Designing an antibody Fv against a mite MSS4 homolog

The target is a homolog of the guanine nucleotide exchange factor MSS4 from Gamasina mites, or possibly one domain of it. The site is mostly loops, with some strand and helix, and mixes hydrophobic and charged side chains.

Target sequence: MSTEIVRDGKNKFQIQCPHCSSRILCEQTGAYLKQEMQVPKPDCVEETFETLEEFWKVESLMTFENIGMTKPSPSGVRYLTCCDCERGPLGIFDSPNDTAFVAIARVKNEPDSK

Starting Fv: VH: EVQLVESGGGLVKPGGSLKLSCTASGFMFSHLMLSWVRQTPEKRLEWVAFIKGGDPYPYYPDTVKGRFTISRDNAENTLYLQMSSLKSEDTAIYYCARVTIFGLPYWGLGTTLTVSS VL: DIQMTQSPSSLSASLGGRVTITCKASQDNYYGRAWYQHKPGKGPRLLIHYTGRLQPGIPSRFSGSGSGRDYSFSISNLEPEDVATYYCLQSYDYYSFGAGTKLELK

The predicted pose of the binder on its target:
């Protein structure tokens, strides 16, 4: 499972938006992290959350090829989006630590079969 | 090492046309947001075109809309700026740049366009 | 369109000194501020993104801070290689640069 998409603790393949295939990360730029985090459910009018467990941790925003963010919530939390199609949430931005967490369940982690 | 190299600048009369090129090495342009930014003789920096990575739809400020066309050729790892109906205020150093929503981390050395009678 | 007011337009300061440049936007923007160094014959160099995050290889004597509409950039322990023009950038609503600040050493 994770070994199919992880090499040397990092993403084995480029990471792409699941909606428009825009490249989010080049290969070997995100650190694999298994940690439970609350992420908003996609396409919900009311803010509802689900627990996701696997992420690509990115410690510099300049590492991203194409990434966007929501406006800060009243609590200051920001969520990641695709910059090209503006869909998401694809993950979380942890403002206190200046760290982004791309949810593995919310992105393409390997190339399409061909 | 990342490098961006612009070319195609020169001297053009008002109303003329010119096409700029920018070739990258050390990374691939495909799927990246890219831009042309110019520095005027007054030392102001102004974006003049940008193109998203996944959506090829180009964006322009009103000052150049209808006169400039940004495009890319991913096979050649090259970004272009086709300029027409050139005016004296288009005189500038033109840079190509890799773009993110948080800033422009990579810039070329620039190529100079002079529009003069 | 976001208007950017960068102050001052020029500075003259001594080696080892400290300078501060300000950048005000006409409206709130949410992607922070980037700061660039530009020397003749070279492309602009990104120093700081997202308000205060230094780019790799940029010395810690460069710093940035601010929020909302008001951002500042400082250089401490000024060195001869710091002679340049400095620009702020907002990237929330397309891209707007400040007018620049020319730094000279006495």
């Amino acid at each position: 499972m994770s070994t199919e998409i992880v090499r040397d603790g990092k993403n084995k393949f480029q990471i792409q938006c699941p909606h428009c295939s825009s490249r989010i990360l080049c290969e070997q730029t995100g650190a694999y992290l298994k940690q439970e985090m609350q992420v908003p459910k996609p396409d919900c009018v009311e803010e509802t959350f689900e627990t996701l467990e696997e992420f690509w941790k990115v410690e510099s925003l300049m590492t991203f090829e194409n990434i966007g963010m929501t406006k800060p919530s009243p609590s200051g939390v920001r969520y990641l989006t695709c910059c090209d199609c503006e869909r998401g949430p694809l993950g979380i931005f942890d403002s206190p630590n200046d760290t982004a967490f791309v949810a593995i369940a919310r992105v393409k982690n390997e190339p399409d079969s061909k | 090492e990342v490098q961006l190299v612009e070319s195609g600048g020169g001297l053009v009369k008002p109303g003329g046309s010119l096409k700029l090129s920018c070739t990258a090495s050390g990374f691939m342009f495909s799927h990246l947001m890219l831009s042309w930014v110019r520095q005027t003789p007054e030392k102001r920096l102004e974006w003049v075109a940008f193109i998203k990575g996944g959506d090829p739809y180009p964006y322009y400020p009103d000052t150049v809309k209808g006169r400039f066309t940004i495009s890319r050729d991913n096979a050649e790892n090259t970004l272009y700026l086709q300029m027409s109906s050139l005016k004296s205020e288009d005189t500038a150093i033109y840079y190509c740049a890799r773009v993110t929503i948080f800033g422009l981390p990579y810039w070329g050395l620039g190529t100079t366009l002079t529009v003069s009678s | 369109d976001i208007q950017m007011t960068q102050s001052p337009s020029s500075l003259s300061a001594s080696l080892g000194g400290r300078v501060t440049i300000t950048c005000k936007a006409s409206q709130d923007n949410y992607y922070g501020r980037a700061w660039y160094q530009h020397k003749p014959g070279k492309g602009p160099r990104l120093l700081i993104h997202y308000t205060g995050r230094l780019q790799p290889g940029i010395p810690s004597r460069f710093s940035g801070s601010g929020s909302g509409r008001d951002y500042s950039f400082s250089i401490s322990n000024l060195e001869p290689e710091d002679v340049a023009t400095y620009y702020c950038l907002q990237s929330y609503d397309y891209y707007s640069f400040g007018a620049g600040t020319k730094l000279e050493l006495k």

Numbering is sequential along each chain. Antibody residues are marked heavy or light, and all others belong to the target. Every structure and ranking here comes from prediction, with no affinity measured. Each mutant is compared with the parent, meaning the best design so far.

1. With leucine in place of heavy Ile101 and tryptophan in place of light Tyr30, the mutant ranks better and becomes the parent. The leucine rests against Cys83, whereas isoleucine lies on Ile67 and Gly68. Tryptophan keeps tyrosine's contacts with Lys71, Pro72 and Arg78. The shifted packing may help, but neither mutation is tested alone.

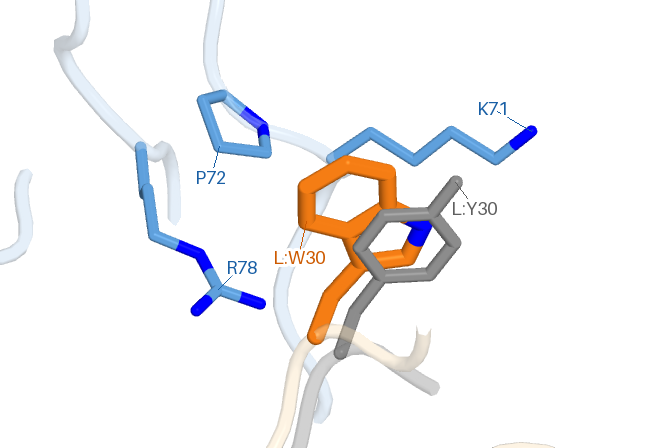
Tryptophan in place of light Tyr30, with the old side chain gray, the new one orange, and target Lys71, Pro72 and Arg78 blue. These views use one predicted model apiece and draw its polar contacts as dashes; the description keeps to bonds found in a majority of the models.

2. Tyrosine in place of heavy His31, with tyrosine in place of light Trp30, comes out far behind in the prediction. The histidine lies against Arg23 and hydrogen-bonds through its backbone to Asn66. The mutant cannot be placed reliably, so its contacts offer no explanation.

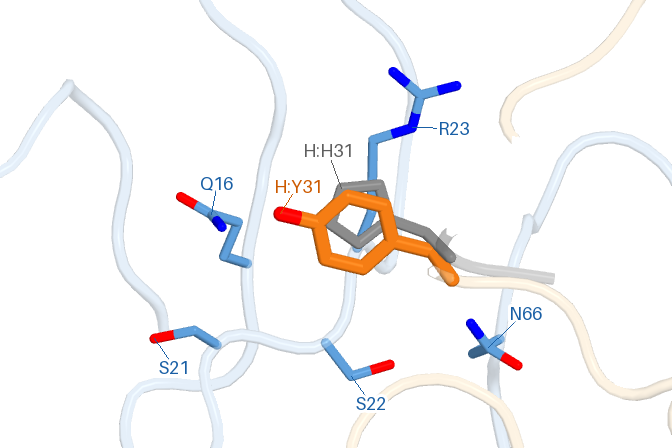
Tyrosine in place of heavy His31, near Ser22, Arg23 and Asn66.

3. Proline in place of heavy Gly53, isoleucine in place of heavy Leu101 and valine in place of light Gln55 rank far worse. In the parent, the glycine backbone bonds to Asp84, leucine meets Cys83 and glutamine grazes Met62. No dependable complex emerges to show which change matters.

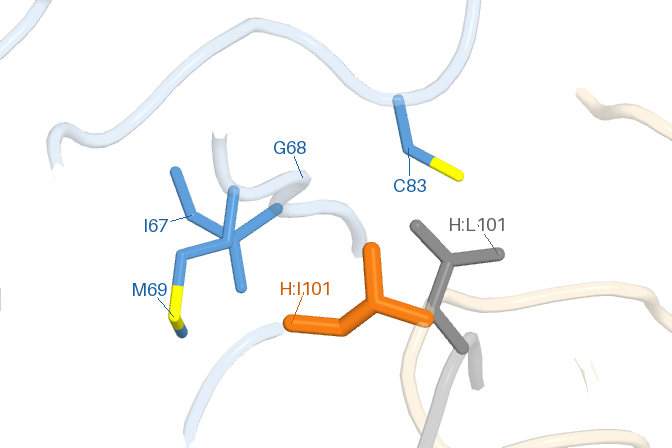
Isoleucine in place of heavy Leu101, with Ile67, Gly68, Met69 and Cys83.

4. Lysine in place of heavy Gly54, asparagine in place of heavy Thr100 and tyrosine in place of light Trp30 come out ahead, and all carry forward. Lysine keeps the backbone bond to Asp84 and adds packing against Ser22 and Asp84. Asparagine still touches Met62, and its amide now hydrogen-bonds to the backbone of Leu61 and Phe64. Either gain could contribute. The tyrosine keeps tryptophan's contacts, and its acceptance here casts suspicion on heavy Tyr31 in mutant 2.

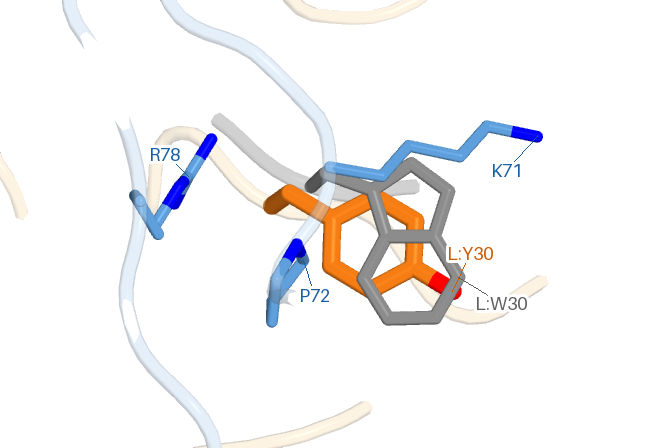
Tyrosine in place of light Trp30, beside Lys71, Pro72 and Arg78.

5. Threonine in place of heavy Asp55, plus lysine in place of light Arg53, ranks better, giving a new parent. Threonine adds hydrogen bonds to Asp84's side chain and backbone. Lysine stays against Asp98 but loses arginine's salt bridge there and its bonds to the Glu59 and Asp98 backbone. Trading a negative charge beside Asp84 for a hydroxyl plausibly outweighs those losses.

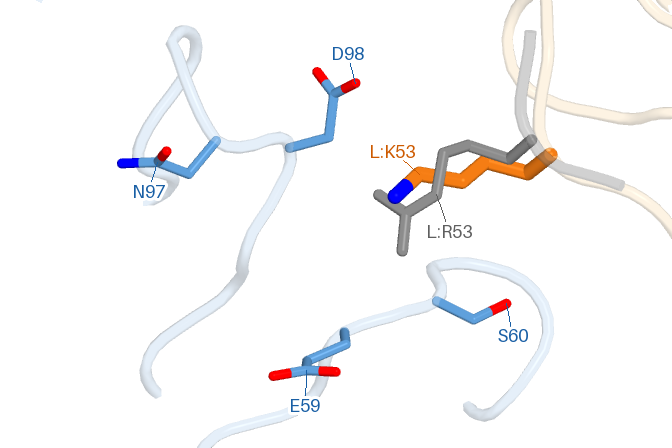
Lysine in place of light Arg53, near Glu59 and Asp98.

6. With valine in place of heavy Gly53 and asparagine in place of light His49, the mutant falls far behind. Valine gains a backbone bond to Asp84. Asparagine still meets Met62 but lacks histidine's bond to Ser60, and light Leu46 leaves Met62. Heavy His31 also loses contacts at Ser22 and Arg23, so either region could be responsible.

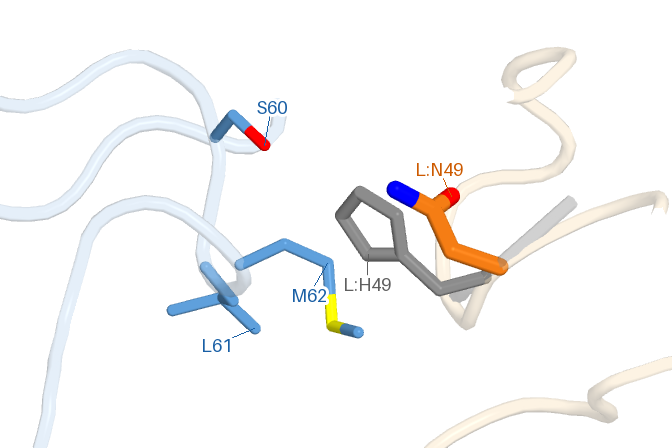
Asparagine in place of light His49, with Ser60, Leu61 and Met62.

7. Tyrosine in place of heavy Phe102 and asparagine in place of light Tyr31 rank far worse. The hydroxyl-bearing ring keeps Leu61 but trades Ile67 and Met69 for Met62. The shorter asparagine gives up both packing and hydrogen bonding at Met69, and heavy Asn100 loses its bonds to the target backbone. Uncovering hydrophobic Met69 is a likely cost.

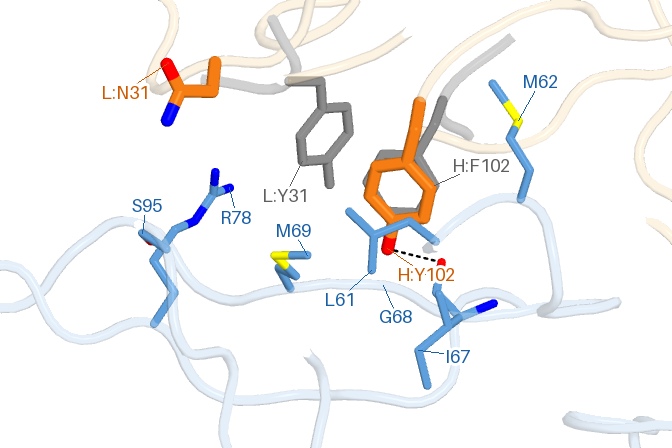
Tyrosine in place of heavy Phe102 and asparagine in place of light Tyr31, around Leu61, Ile67 and Met69.

8. This mutant has leucine in place of heavy Thr55, threonine in place of heavy Arg98 and tyrosine in place of heavy Phe102, and it comes out far behind. The original residues supply bonds to Asp84, a salt bridge to Glu65 and hydrophobic packing, respectively. Disturbing them together may be too much, though the modelled pose is too uncertain to tell.

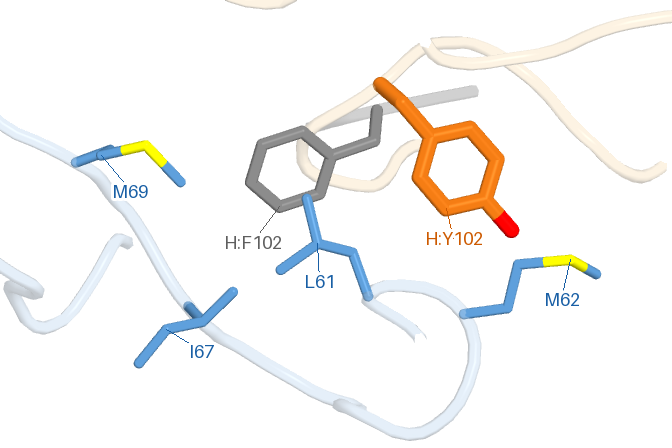
Tyrosine in place of heavy Phe102, with Leu61, Met62, Ile67 and Met69.

9. Histidine in place of heavy Asn100, isoleucine in place of heavy Pro105 and aspartate in place of light Tyr31 leave the ranking about level, so the parent stays. Histidine keeps the bond to Phe64 but not Leu61, and isoleucine loses proline's contact with Met62. Aspartate exchanges Met69 for a salt bridge to Arg78, which may offset the losses.

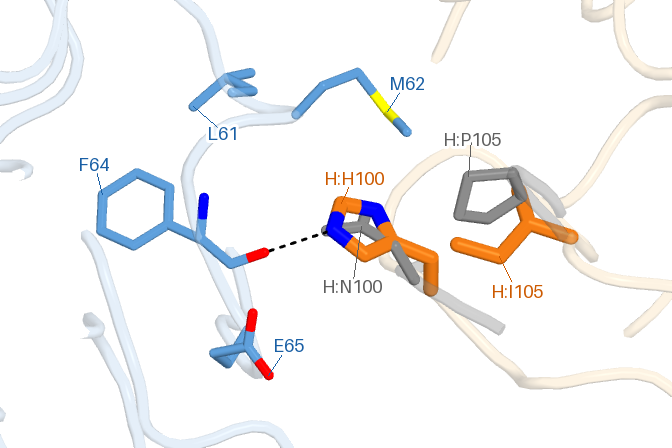
Histidine in place of heavy Asn100 and isoleucine in place of heavy Pro105, near Met62 and Phe64.

10. Histidine in place of heavy Gly53, tyrosine in place of heavy Asn100 and arginine in place of heavy Gly103 rank far worse. The glycines only brush Asp84 and Met62, respectively, while asparagine bonds to the target backbone. Every replacement is larger, so crowding is possible, but there is no trustworthy pose to check.

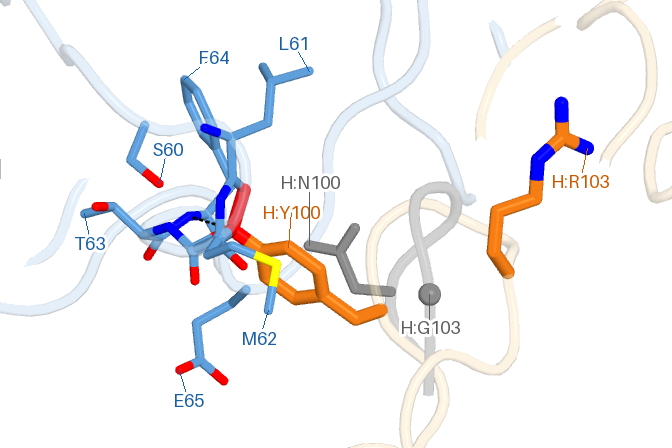
Tyrosine in place of heavy Asn100 and arginine in place of heavy Gly103, along Ser60 to Glu65.

11. Aspartate in place of heavy Asn100, with asparagine in place of light His49, lands far behind. Its placement is unresolved, so the fate of the parent's bonds to Ser60, Leu61 and Phe64 is unknown. Aspartate cannot donate to backbone carbonyls as asparagine can, and it brings negative charge near Glu65, both plausible penalties.

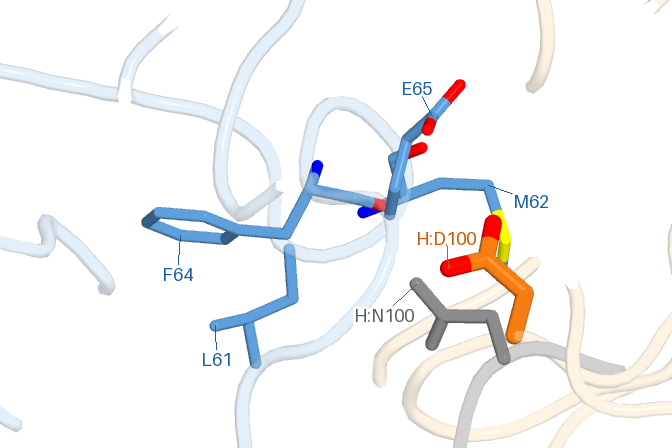
Aspartate in place of heavy Asn100, overlaid on the parent's pose near Leu61, Phe64 and Glu65.

12. With asparagine in place of light Tyr31 and serine in place of light Thr51, the mutant ranks worse. Serine gains a hydrogen bond to Asp98, but asparagine again abandons Met69, and light Tyr30 and light Tyr50 lose their bonds to Arg78. The new polar contacts apparently do not compensate.

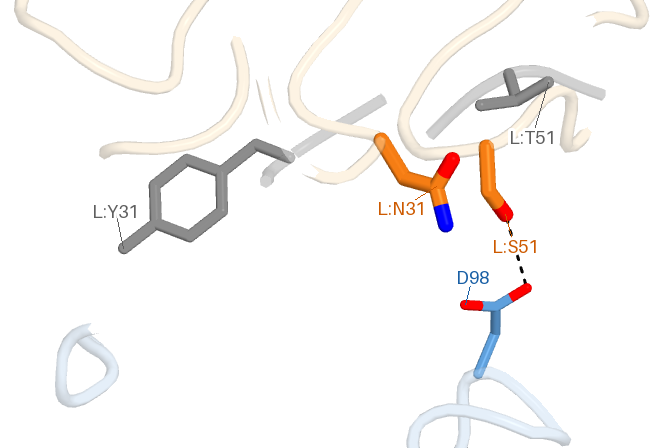
Asparagine in place of light Tyr31 and serine in place of light Thr51 near Asp98, with the parent overlaid on the mutant's pose.

13. Tryptophan in place of light His49 and tyrosine in place of light Lys53 come out behind. Tryptophan covers Leu61 as well as Met62 but forfeits the Ser60 bond, while tyrosine adds a bond to Asp98. Heavy Asn100 loses its hold on Leu61 and Phe64, suggesting that the added bulk unsettles nearby hydrogen bonding.

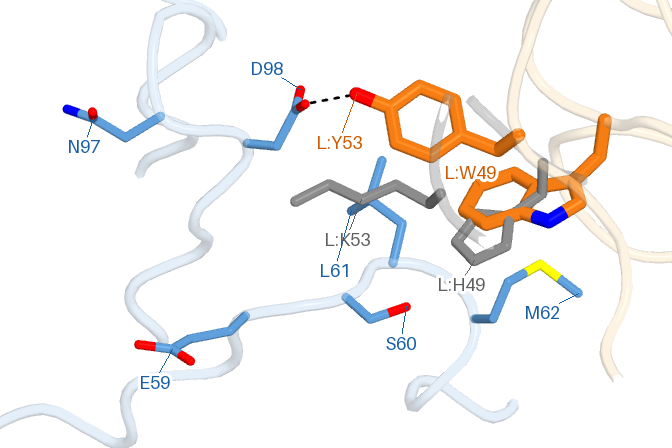
Tryptophan in place of light His49 and tyrosine in place of light Lys53, with Ser60, Leu61, Met62 and Asp98.

14. Leucine in place of heavy Asn100, alongside isoleucine in place of light Lys53, ranks far worse. Leucine sits against Met62 and Glu65, but its side chain cannot hydrogen-bond, and light His49 also loses Ser60. Isoleucine touches Asp98 as lysine does. Both mutations put hydrocarbon beside an acid, probably a poor match.

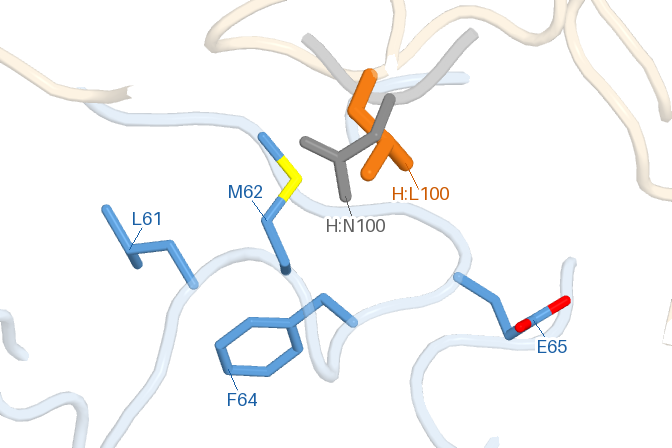
Leucine in place of heavy Asn100, near Met62, Phe64 and Glu65.

15. Isoleucine in place of heavy Thr55 and leucine in place of light Tyr50 put the mutant behind. Isoleucine touches Cys85 instead of bonding to Asp84. Leucine retains Leu61, Phe93 and Asp98 but loses Met69 and the bond to Arg78. Each mutation removes a hydrogen-bonding hydroxyl, which may explain the drop.

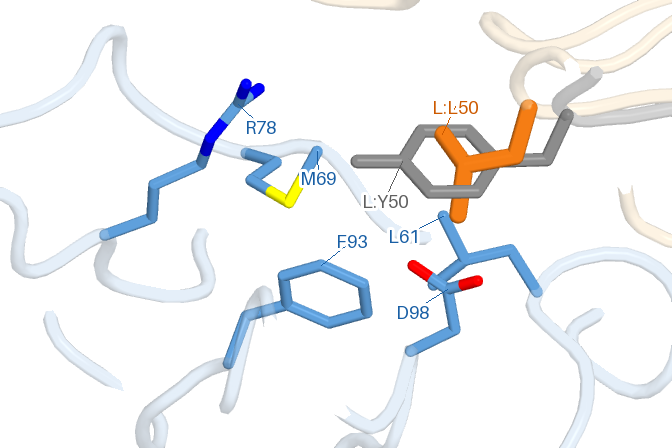
Leucine in place of light Tyr50, among Leu61, Met69, Arg78, Phe93 and Asp98.

16. Isoleucine in place of heavy Gly53 and lysine in place of heavy Arg98 rank about the same and are not kept. Isoleucine only skims Ser22 and Asp84. Lysine preserves the Glu65 salt bridge, suggesting that either positive side chain can serve there.

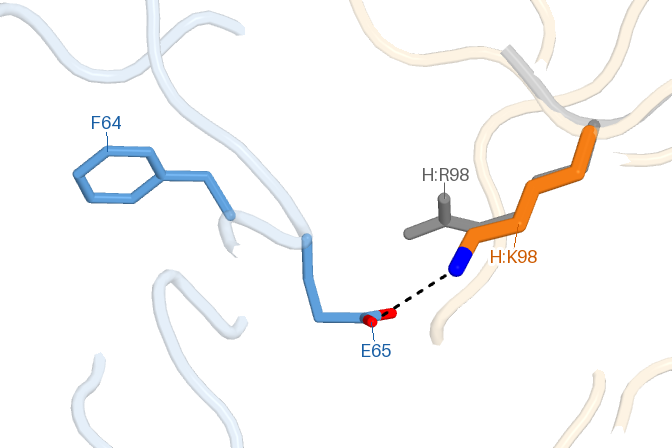
Lysine in place of heavy Arg98, beside Phe64 and Glu65.

17. Glutamate in place of heavy Met28, with proline in place of heavy Gly53, comes out ahead and becomes the parent. Both old residues hardly reach the target. Now glutamate forms a salt bridge with Arg23, and proline nestles against Asn66 and Asp84, perhaps also stiffening its loop. The credit cannot be divided, but mutant 3 evidently does not rule out this proline.

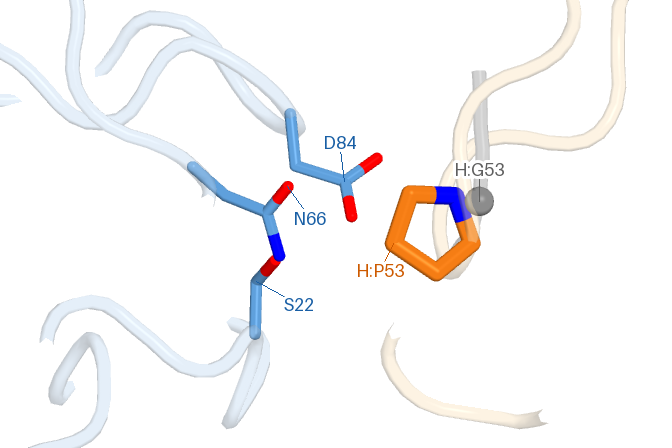
Proline in place of heavy Gly53, with Ser22, Asn66 and Asp84.

18. Valine in place of heavy Phe102 and aspartate in place of light Gly32 rank worse. Aspartate adds a salt bridge to Arg78, but valine contacts Leu61 and Met62 without reaching Ile67 or Met69. Heavy Asn100 also loses its bonds to the target backbone. As in mutant 7, phenylalanine seems the better fit.

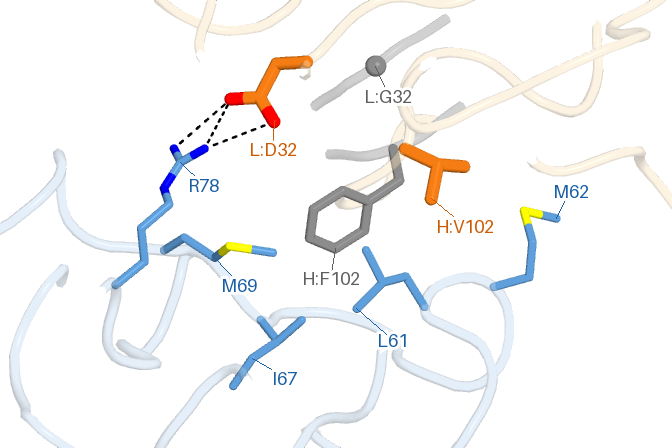
Valine in place of heavy Phe102 and aspartate in place of light Gly32, with Leu61, Ile67, Met69 and Arg78.

The best design overall is mutant 17: VH: EVQLVESGGGLVKPGGSLKLSCTASGFEFSHLMLSWVRQTPEKRLEWVAFIKPKTPYPYYPDTVKGRFTISRDNAENTLYLQMSSLKSEDTAIYYCARVNLFGLPYWGLGTTLTVSS VL: DIQMTQSPSSLSASLGGRVTITCKASQDNYYGRAWYQHKPGKGPRLLIHYTGKLQPGIPSRFSGSGSGRDYSFSISNLEPEDVATYYCLQSYDYYSFGAGTKLELK

It ranks far better than the start and has a confidently predicted interface. It carries heavy Glu28, heavy Pro53, heavy Lys54, heavy Thr55, heavy Asn100, heavy Leu101 and light Lys53.

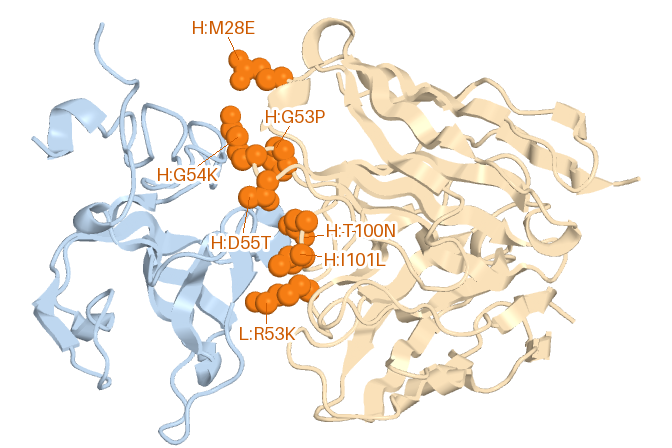
The final complex, with the target pale blue, the antibody pale orange and side chains that differ from the start as orange spheres.

On the target's hydrophobic patch, the predictions favor aromatic rings: heavy Phe102 on Leu61, Ile67 and Met69, supported by light Tyr31 and light Tyr50. Nearby, heavy Leu101 covers Cys83. Around the patch they favor modestly sized hydrogen-bonding side chains, with heavy Asn100 addressing the target backbone and light His49 addressing Ser60.

At Asp84, the preferred arrangement is packing from heavy Pro53 and heavy Lys54 plus a hydroxyl from heavy Thr55. Complementary charges complete the modelled interface: heavy Glu28 with Arg23, heavy Lys52 with Glu86, and arginine or lysine at heavy 98 with Glu65.

The predictions argue against tyrosine or valine at heavy 102, acidic or bulky hydrophobic residues at heavy 100, aliphatic residues at heavy 55, asparagine at light 31, and asparagine or tryptophan at light 49. These warnings are inferences from combined mutations, but they share a theme: a new contact seldom improves the ranking when it comes at the cost of Met69 packing or the hydrogen bonds to Leu61 and Phe64.